Point mutations at the interface of a minibinder and an archaeal PemK/MazF family toxin

The surface that the binder covers on its target, an archaeal type II toxin-antitoxin system toxin of the PemK/MazF family, is a largely hydrophobic patch of strands bordered by two loops. Lysines lie along its edge. All structures and outcomes described here come from computation, and none rests on a binding measurement.

Target sequence: MKQKNLILIEYPSTDFESVKIRPALIISNDKLNIMSEDCIMVPLTTIMKDLPYSIIIQPNDLESGKLIKTSRIRIDRITSIKKDLIIKKIGVLNNKQFFNVKKEIKNLF

Starting sequence of the 77-residue minibinder: QSEERRKLLEAAAAGYYYLEEAEDKKTFSRKELKELLDGVEDKYADKLFDILVPPGSKKLDRKIAIKRAQKLPEKLQ

The predicted pose of the binder on its target:
């Protein structure tokens, strides 16, 4: 797992009967990703409501891989996830937008 | 085998995600599904198409396929 990877992860559902598969961005650095059973990520959503502390990304903001819809990276939803819950890499965010992600994370403080 | 099952489940997860996002397209041919599943080997994309299309149908219906892809992990366990 590498920083800037867009991944599909298995999320527990609140209804306990289904597992949701959702995209997320790995934000933790490569050292942590190697040393830990967990990595740090932020989820993506296609909900376009007014969401503070989010970054809008478009399909062409990927350095590689595929994103179908304009999405929001939810900076206010930083989460630790076990690497075993990562199903598949679907792309890599470009450096320009990842710089904006890091900048917005700093704005949480 | 467990590697083949794992790769099929990865294809199904990608299929679920990409099909759910492709709201403006109602049906998919086999070729169109393969194009949608960027980075999935043709062998597993073909297997997934055959699973996601119910008997008697020739095209993948998006809504039916999403439902079938979501249930696939349980059916392979």
């Amino acid at each position: 797992m590498k920083q800037k990877n867009l991944i599909l992860i298995e999320y527990p559902s609140t209804d306990f009967e289904s597992v949701k598969i959702r995209p997320a961005l790995i934000i933790s650095n490569d050292k942590l990703n190697i040393m830990s059973e967990d990595c740090i990520m932020v989820p993506l959503t296609t909900i376009m409501k007014d969401l503070p502390y989010s970054i809008i990304i478009q399909p062409n903001d990927l350095e590689s891989g595929k994103l179908i819809k304009t999405s929001r990276i939810r900076i206010d939803r930083i989460t630790s996830i076990k690497k075993d819950l990562i199903i598949k890499k679907i792309g890599v965010l470009n450096n320009k937008q990842f710089f904006n992600v890091k900048k917005e994370i700093k704005n949480l403080f | 085998q467990s590697e083949e099952r794992r790769k099929l489940l990865e294809a199904a997860a990608a299929g679920y995600y990409y099909l759910e996002e492709a709201e403006d397209k109602k049906t998919f041919s086999r070729k169109e599904l393969k194009e949608l599943l960027d980075g999935v080997e043709d062998k597993y994309a073909d297997k997934l198409f055959d699973i996601l299309v119910p008997p008697g149908s020739k095209k993948l219906d998006r809504k039916i396929a999403i439902k079938r892809a979501q249930k696939l992990p349980e059916k392979l366990q």

In the starting model, helix 1 of the binder supplies most of the interface, reaching target L8, I21, P23, I87, K88 and I90 in the strands and target K66, I68 and K69 in one loop. Binder E23 forms a salt bridge with target K69, and the end of helix 2 meets target K66. Each mutant is compared with the parent sequence, meaning the best design up to that point.

A14W, in helix 1, is predicted to weaken binding. The alanine lies against target K88, and with tryptophan in its place the binder has no reliable position on the target. The indole is probably too large for a spot where the helix runs close to the strand. The parent sequence keeps A14.

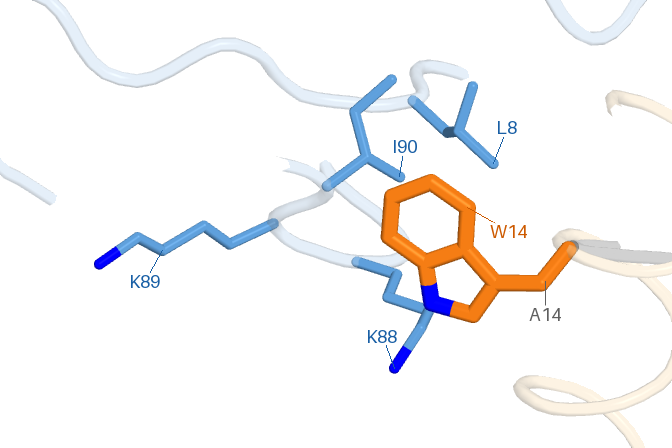
A14W overlaid on the parent pose beside target L8, K88, K89 and I90, with the old side chain gray, the new one orange and target residues blue. In every panel, a dashed line is a polar contact in that particular model; the text goes by what most predictions agree on, which may be fewer bonds.

E35Y, in helix 2, leaves predicted affinity about the same. Both residues hydrogen bond to target K66 through their own backbone, a contact that needs no particular side chain. The mutation is not carried forward.

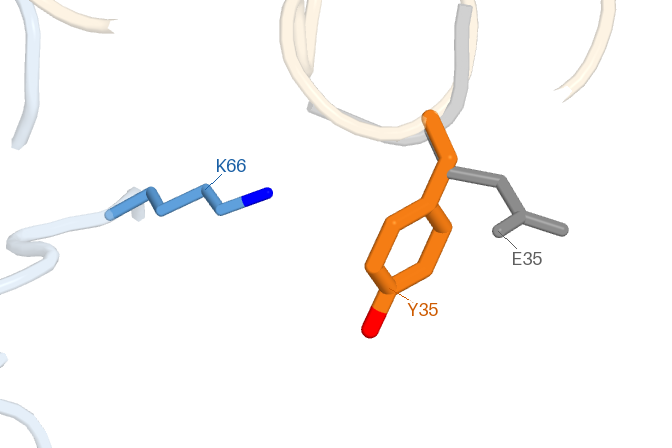
E35Y beside target K66.

With Y16Q, in helix 1, the modelled interface improves. The tyrosine rests on target I21, whereas the glutamine hydrogen bonds to the backbone of target V19, and binder Q70 gains a contact with target S18. A flexible amide plausibly suits the exposed backbone of this loop better than a bulky ring does. Y16Q enters the parent sequence.

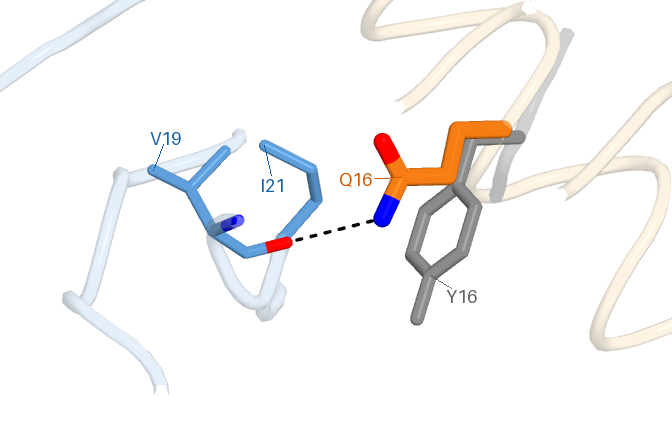
Y16Q with target V19 and I21.

Y17V, at the next position, is predicted to destabilize the complex severely. The tyrosine ring sits on target L8 and P23, but the valine mutant cannot be placed with confidence. Valine is probably too short to reach these hydrophobic residues, and its branching near the backbone is unfavorable in a helix. The mutation is dropped.

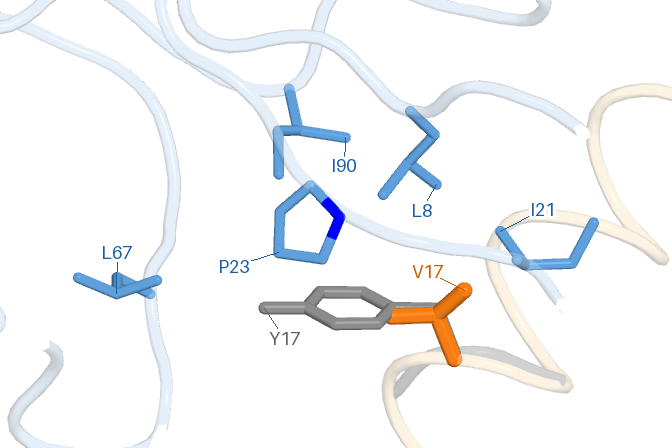
Y17V overlaid on the parent pose, with target L8, I21, P23, L67 and I90.

Y17F is predicted to strengthen binding greatly. Phenylalanine keeps the contacts with target L8 and P23 and adds target L67 and I90. Removing the hydroxyl likely lets the ring settle among these side chains without burying a polar group. Elsewhere, binder Q16 and E21 gain hydrogen bonds to the backbone of target I21 and K69, respectively, and the backbone of binder L36 bonds to target K66, while binder Q70 leaves target S18. The parent sequence becomes Y16Q+Y17F.

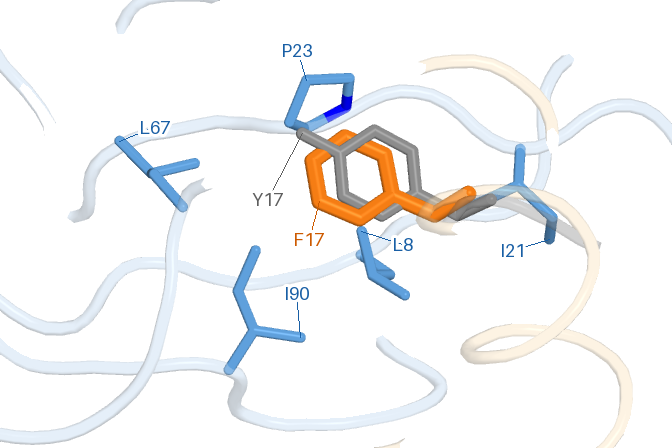
Y17F among target L8, I21, P23, L67 and I90.

With A13D, in helix 1, predicted affinity decreases sharply. The alanine methyl group touches target I21 and I87, and no dependable binding arrangement emerges for the aspartate. The likely cost is stripping water from a carboxylate between isoleucines that cannot compensate for its charge. A13 stays.

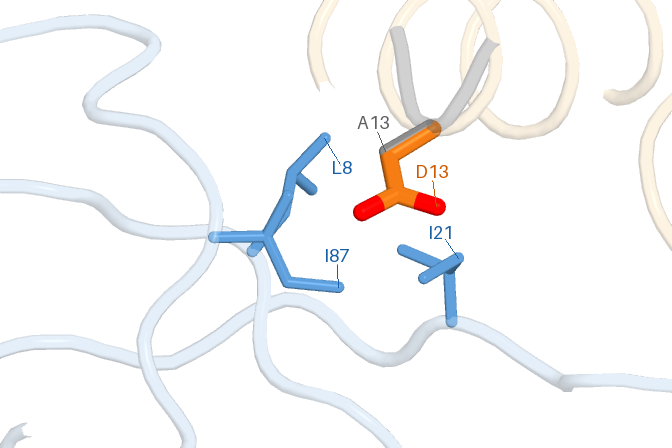
A13D overlaid on the parent pose, with target L8, I21 and I87.

E35Y, now made on Y16Q+Y17F, is predicted to be highly damaging. In the parent sequence, E35 still bonds to target K66 through its backbone, but this time the placement of the mutant is uncertain. The contacts do not explain why a previously neutral mutation now costs so much, and the contrast cautions against assuming that tolerance carries over between backgrounds. E35 is retained.

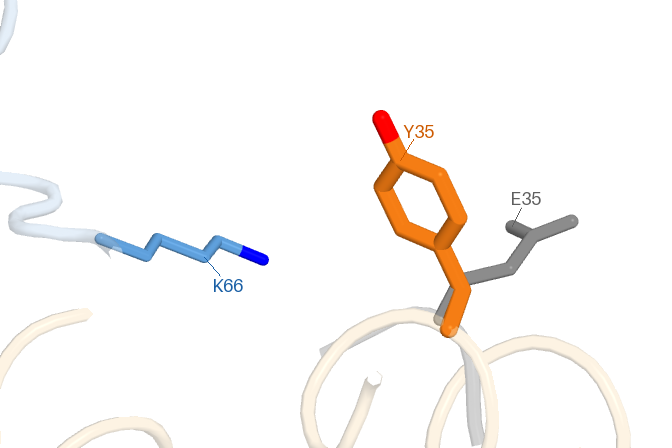
E35Y overlaid on the parent pose near target K66.

The modelled interface deteriorates markedly with Q16E. Glutamine hydrogen bonds to the backbone of target V19 and I21 and also leans on that isoleucine, whereas glutamate yields no trustworthy model of the complex. The two side chains have nearly the same shape, but glutamate is charged and cannot donate a hydrogen bond, which suggests that the target backbone here needs a neutral donor. Q16 remains.

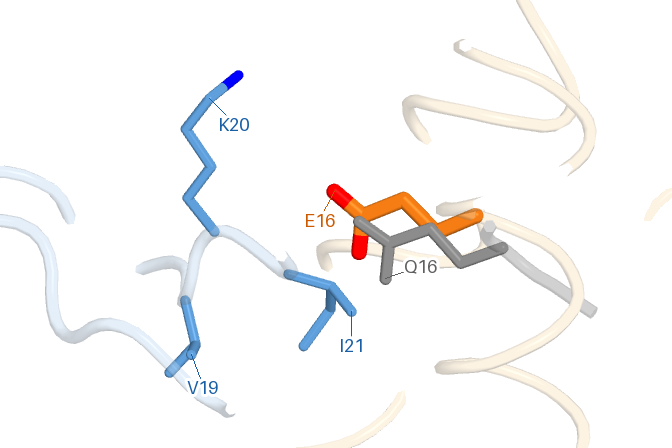
Q16E with target V19, K20 and I21.

D38P, in the loop after helix 2, is predicted to destabilize the complex. Proline touches target K66 just as aspartate does, so the contacts alone do not account for the difference. Losing a negative charge beside the lysine or stiffening the loop could be responsible. The parent sequence is unchanged.

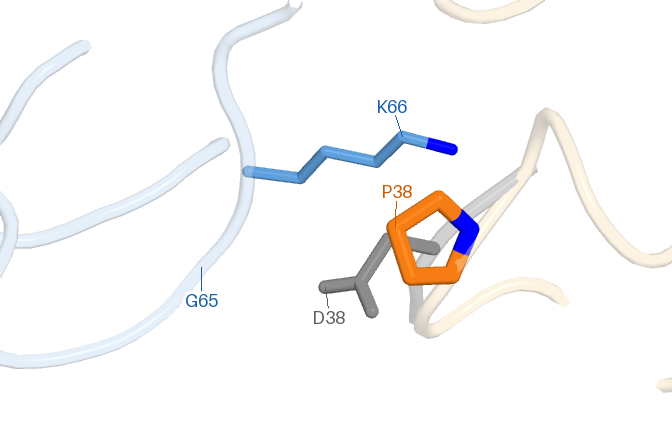
D38P beside target G65 and K66.

D38E is predicted to be tolerated, with no clear gain or loss. Glutamate maintains the contact with target K66 and preserves both the charge and the backbone freedom that proline removes, so either explanation remains open. Side-chain length appears to matter little between these two acids, and D38 is kept.

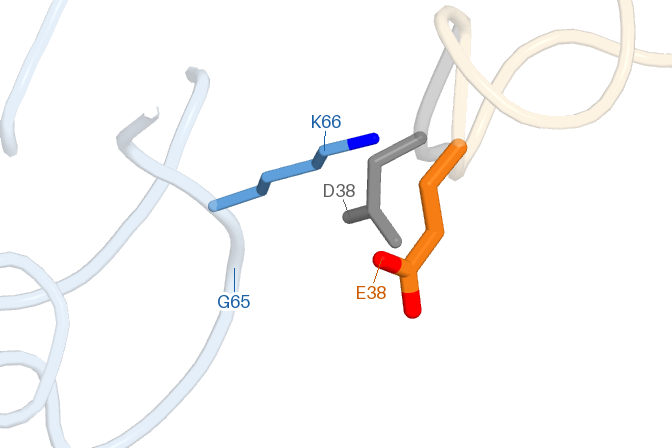
D38E beside target G65 and K66.

Y18W, in helix 1, is predicted to weaken binding substantially. The tyrosine lies along target K66 and I68 and hydrogen bonds to the backbone of that lysine, while the tryptophan mutant finds no well-defined position. The wider indole has no hydroxyl and probably cannot reproduce this combination of fit and hydrogen bonding. Y18 stays.

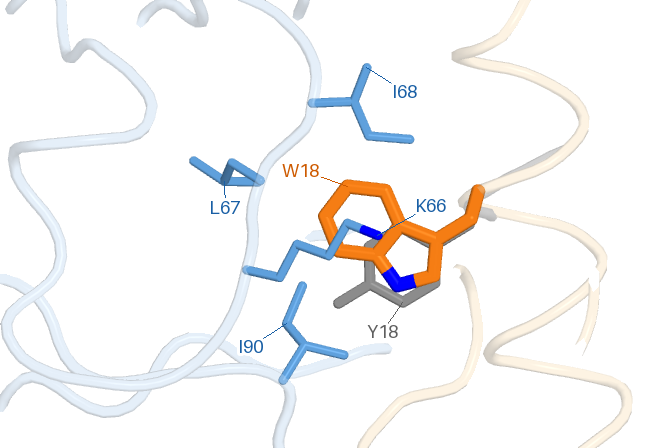
Y18W overlaid on the parent pose, with target K66, L67, I68 and I90.

Predicted affinity decreases steeply with E10Q, earlier in helix 1. The glutamate contacts target I87, and the glutamine mutant gives no convincing complex. That contact does not explain so large an effect from a side chain of similar size, although lost attraction to nearby target K88 is a possibility. The mutation is set aside.

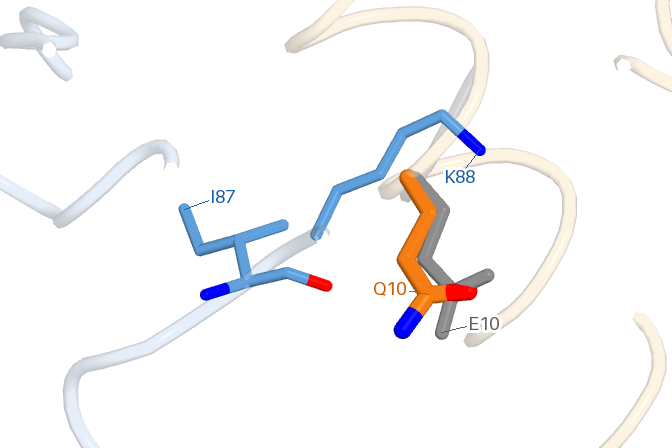
E10Q overlaid on the parent pose, with target I87 and K88.

E74K, in helix 4, is predicted to be advantageous. The glutamate only grazes target F16 and E17, whereas the lysine settles against target E17, and binder Q70 gains a contact with target K20. Reversing the charge presumably turns repulsion from the target glutamate into attraction, although no salt bridge is modelled. The parent sequence becomes Y16Q+Y17F+E74K.

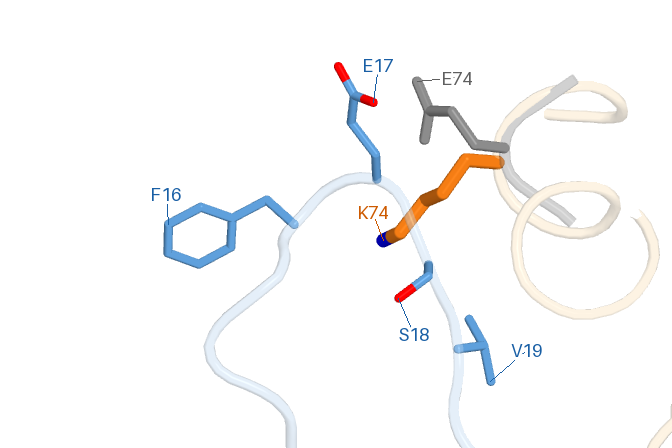
E74K with target F16, E17, S18 and V19.

E21D, at the end of helix 1, is predicted to destabilize the complex strongly. Glutamate lies against target I68 and K69 and hydrogen bonds to their backbone, but with aspartate the binder's location becomes doubtful. Because the charge is conserved, reach is the likely issue: a side chain shorter by one methylene may not bring its carboxylate to the backbone amides of the loop. E21 is retained.

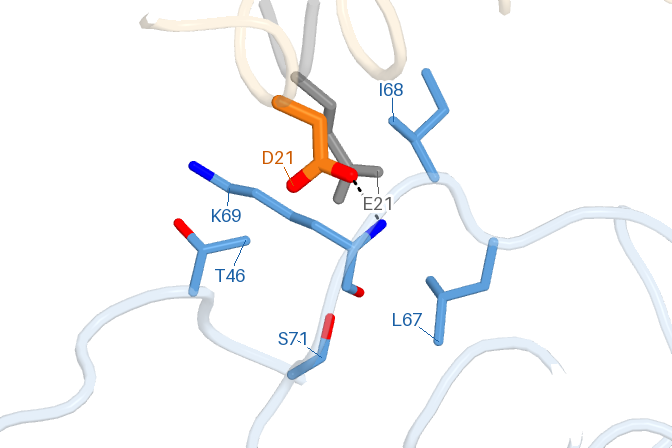
E21D with target T46, L67, I68, K69 and S71.

With F17W, the modelled interface deteriorates greatly. Tryptophan still meets target L8, P23 and I90 but loses target L67. Binder E10 also parts from target I87, binder E21 loses its hydrogen bond to the backbone of target I68, and the backbone of binder G39 no longer bonds to target K88. The larger ring may fit the hydrophobic patch poorly and so disturb the contacts around it. F17 stays.

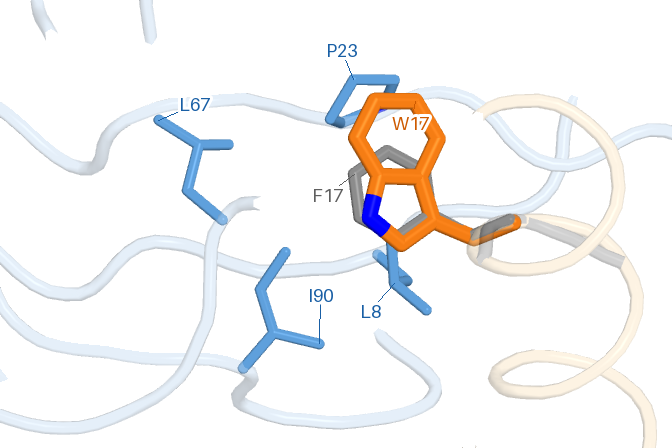
F17W among target L8, P23, L67 and I90.

A13V is predicted to weaken binding. Valine keeps the alanine's contacts with target I21 and I87 and adds target L8. Binder L9 now reaches target I87 and binder K74 reaches target V19, while binder E10 loses target I87. Added contacts thus need not mean a better fit, and the branched side chain may crowd the site or strain the helix. The parent sequence keeps alanine.

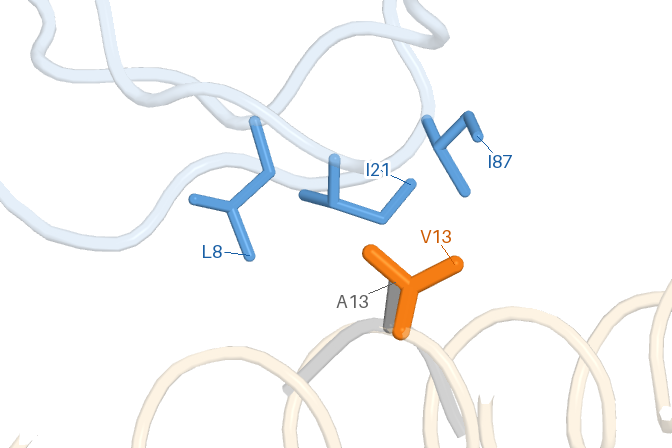
A13V with target L8, I21 and I87.

F17I is predicted to be severely damaging. Isoleucine holds on to target P23 and picks up target I21, but gives up target L8, L67 and I90, and the binder shifts on the surface. Binder E10 forms a salt bridge with target K88 and binder Y18 gains target T46 and K69, while binder E10 and A13 lose target I87 and binder A14 loses target K88. Hydrophobicity alone appears insufficient without the flat shape and reach of a phenyl ring. The mutation is not adopted.

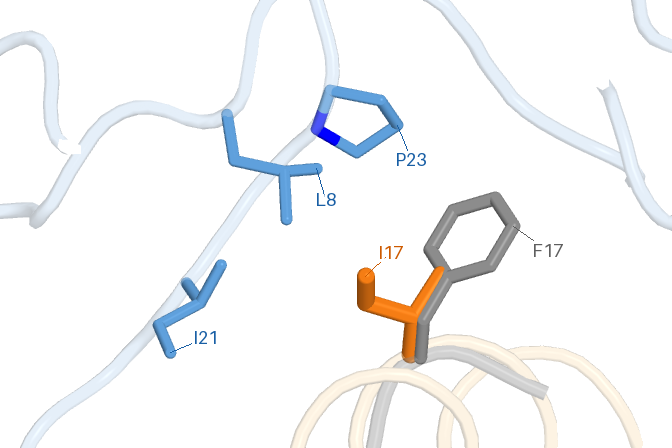
F17I with the parent binder overlaid on the new pose, beside target L8, I21 and P23.

The best design in the series is Y16Q+Y17F+E74K. It is predicted to bind far more strongly than the starting sequence, and its interface is modelled with confidence.

Final sequence: QSEERRKLLEAAAAGQFYLEEAEDKKTFSRKELKELLDGVEDKYADKLFDILVPPGSKKLDRKIAIKRAQKLPKKLQ

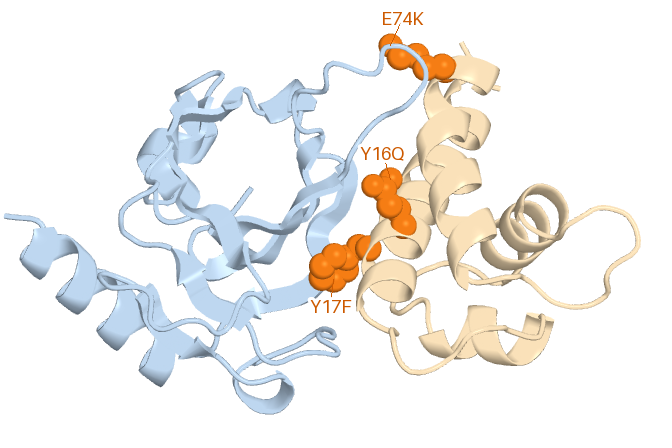
The whole final complex, with the target pale blue, the binder pale orange and the side chains that differ from the start as orange spheres.

Against this target, the predictions favor a helix that places phenylalanine at binder position 17 on target L8, P23, L67 and I90, with alanines at binder positions 13 and 14 where it approaches the strands. Around that center, they favor side chains that hydrogen bond to the target backbone: glutamine at 16 for target V19 and I21, tyrosine at 18 for target K66, and glutamate at 21 for target I68 and K69. At the rim they favor complementary charge, with glutamate at 10 near target K88, lysine at 74 near target E17, and either acid at 38 near target K66. The salt bridge from binder E23 to target K69 persists, but no mutant tests it.

The predictions disfavor aliphatic, larger or hydroxyl-bearing side chains at binder position 17, added bulk at 13 or 14, and negative charge at 13 or 16. They also argue against tryptophan at 18, proline at 38 and, once Q16 and F17 are present, tyrosine at 35. Seemingly conservative exchanges deserve particular caution, since E10Q, Q16E and E21D each bring a large predicted loss of binding.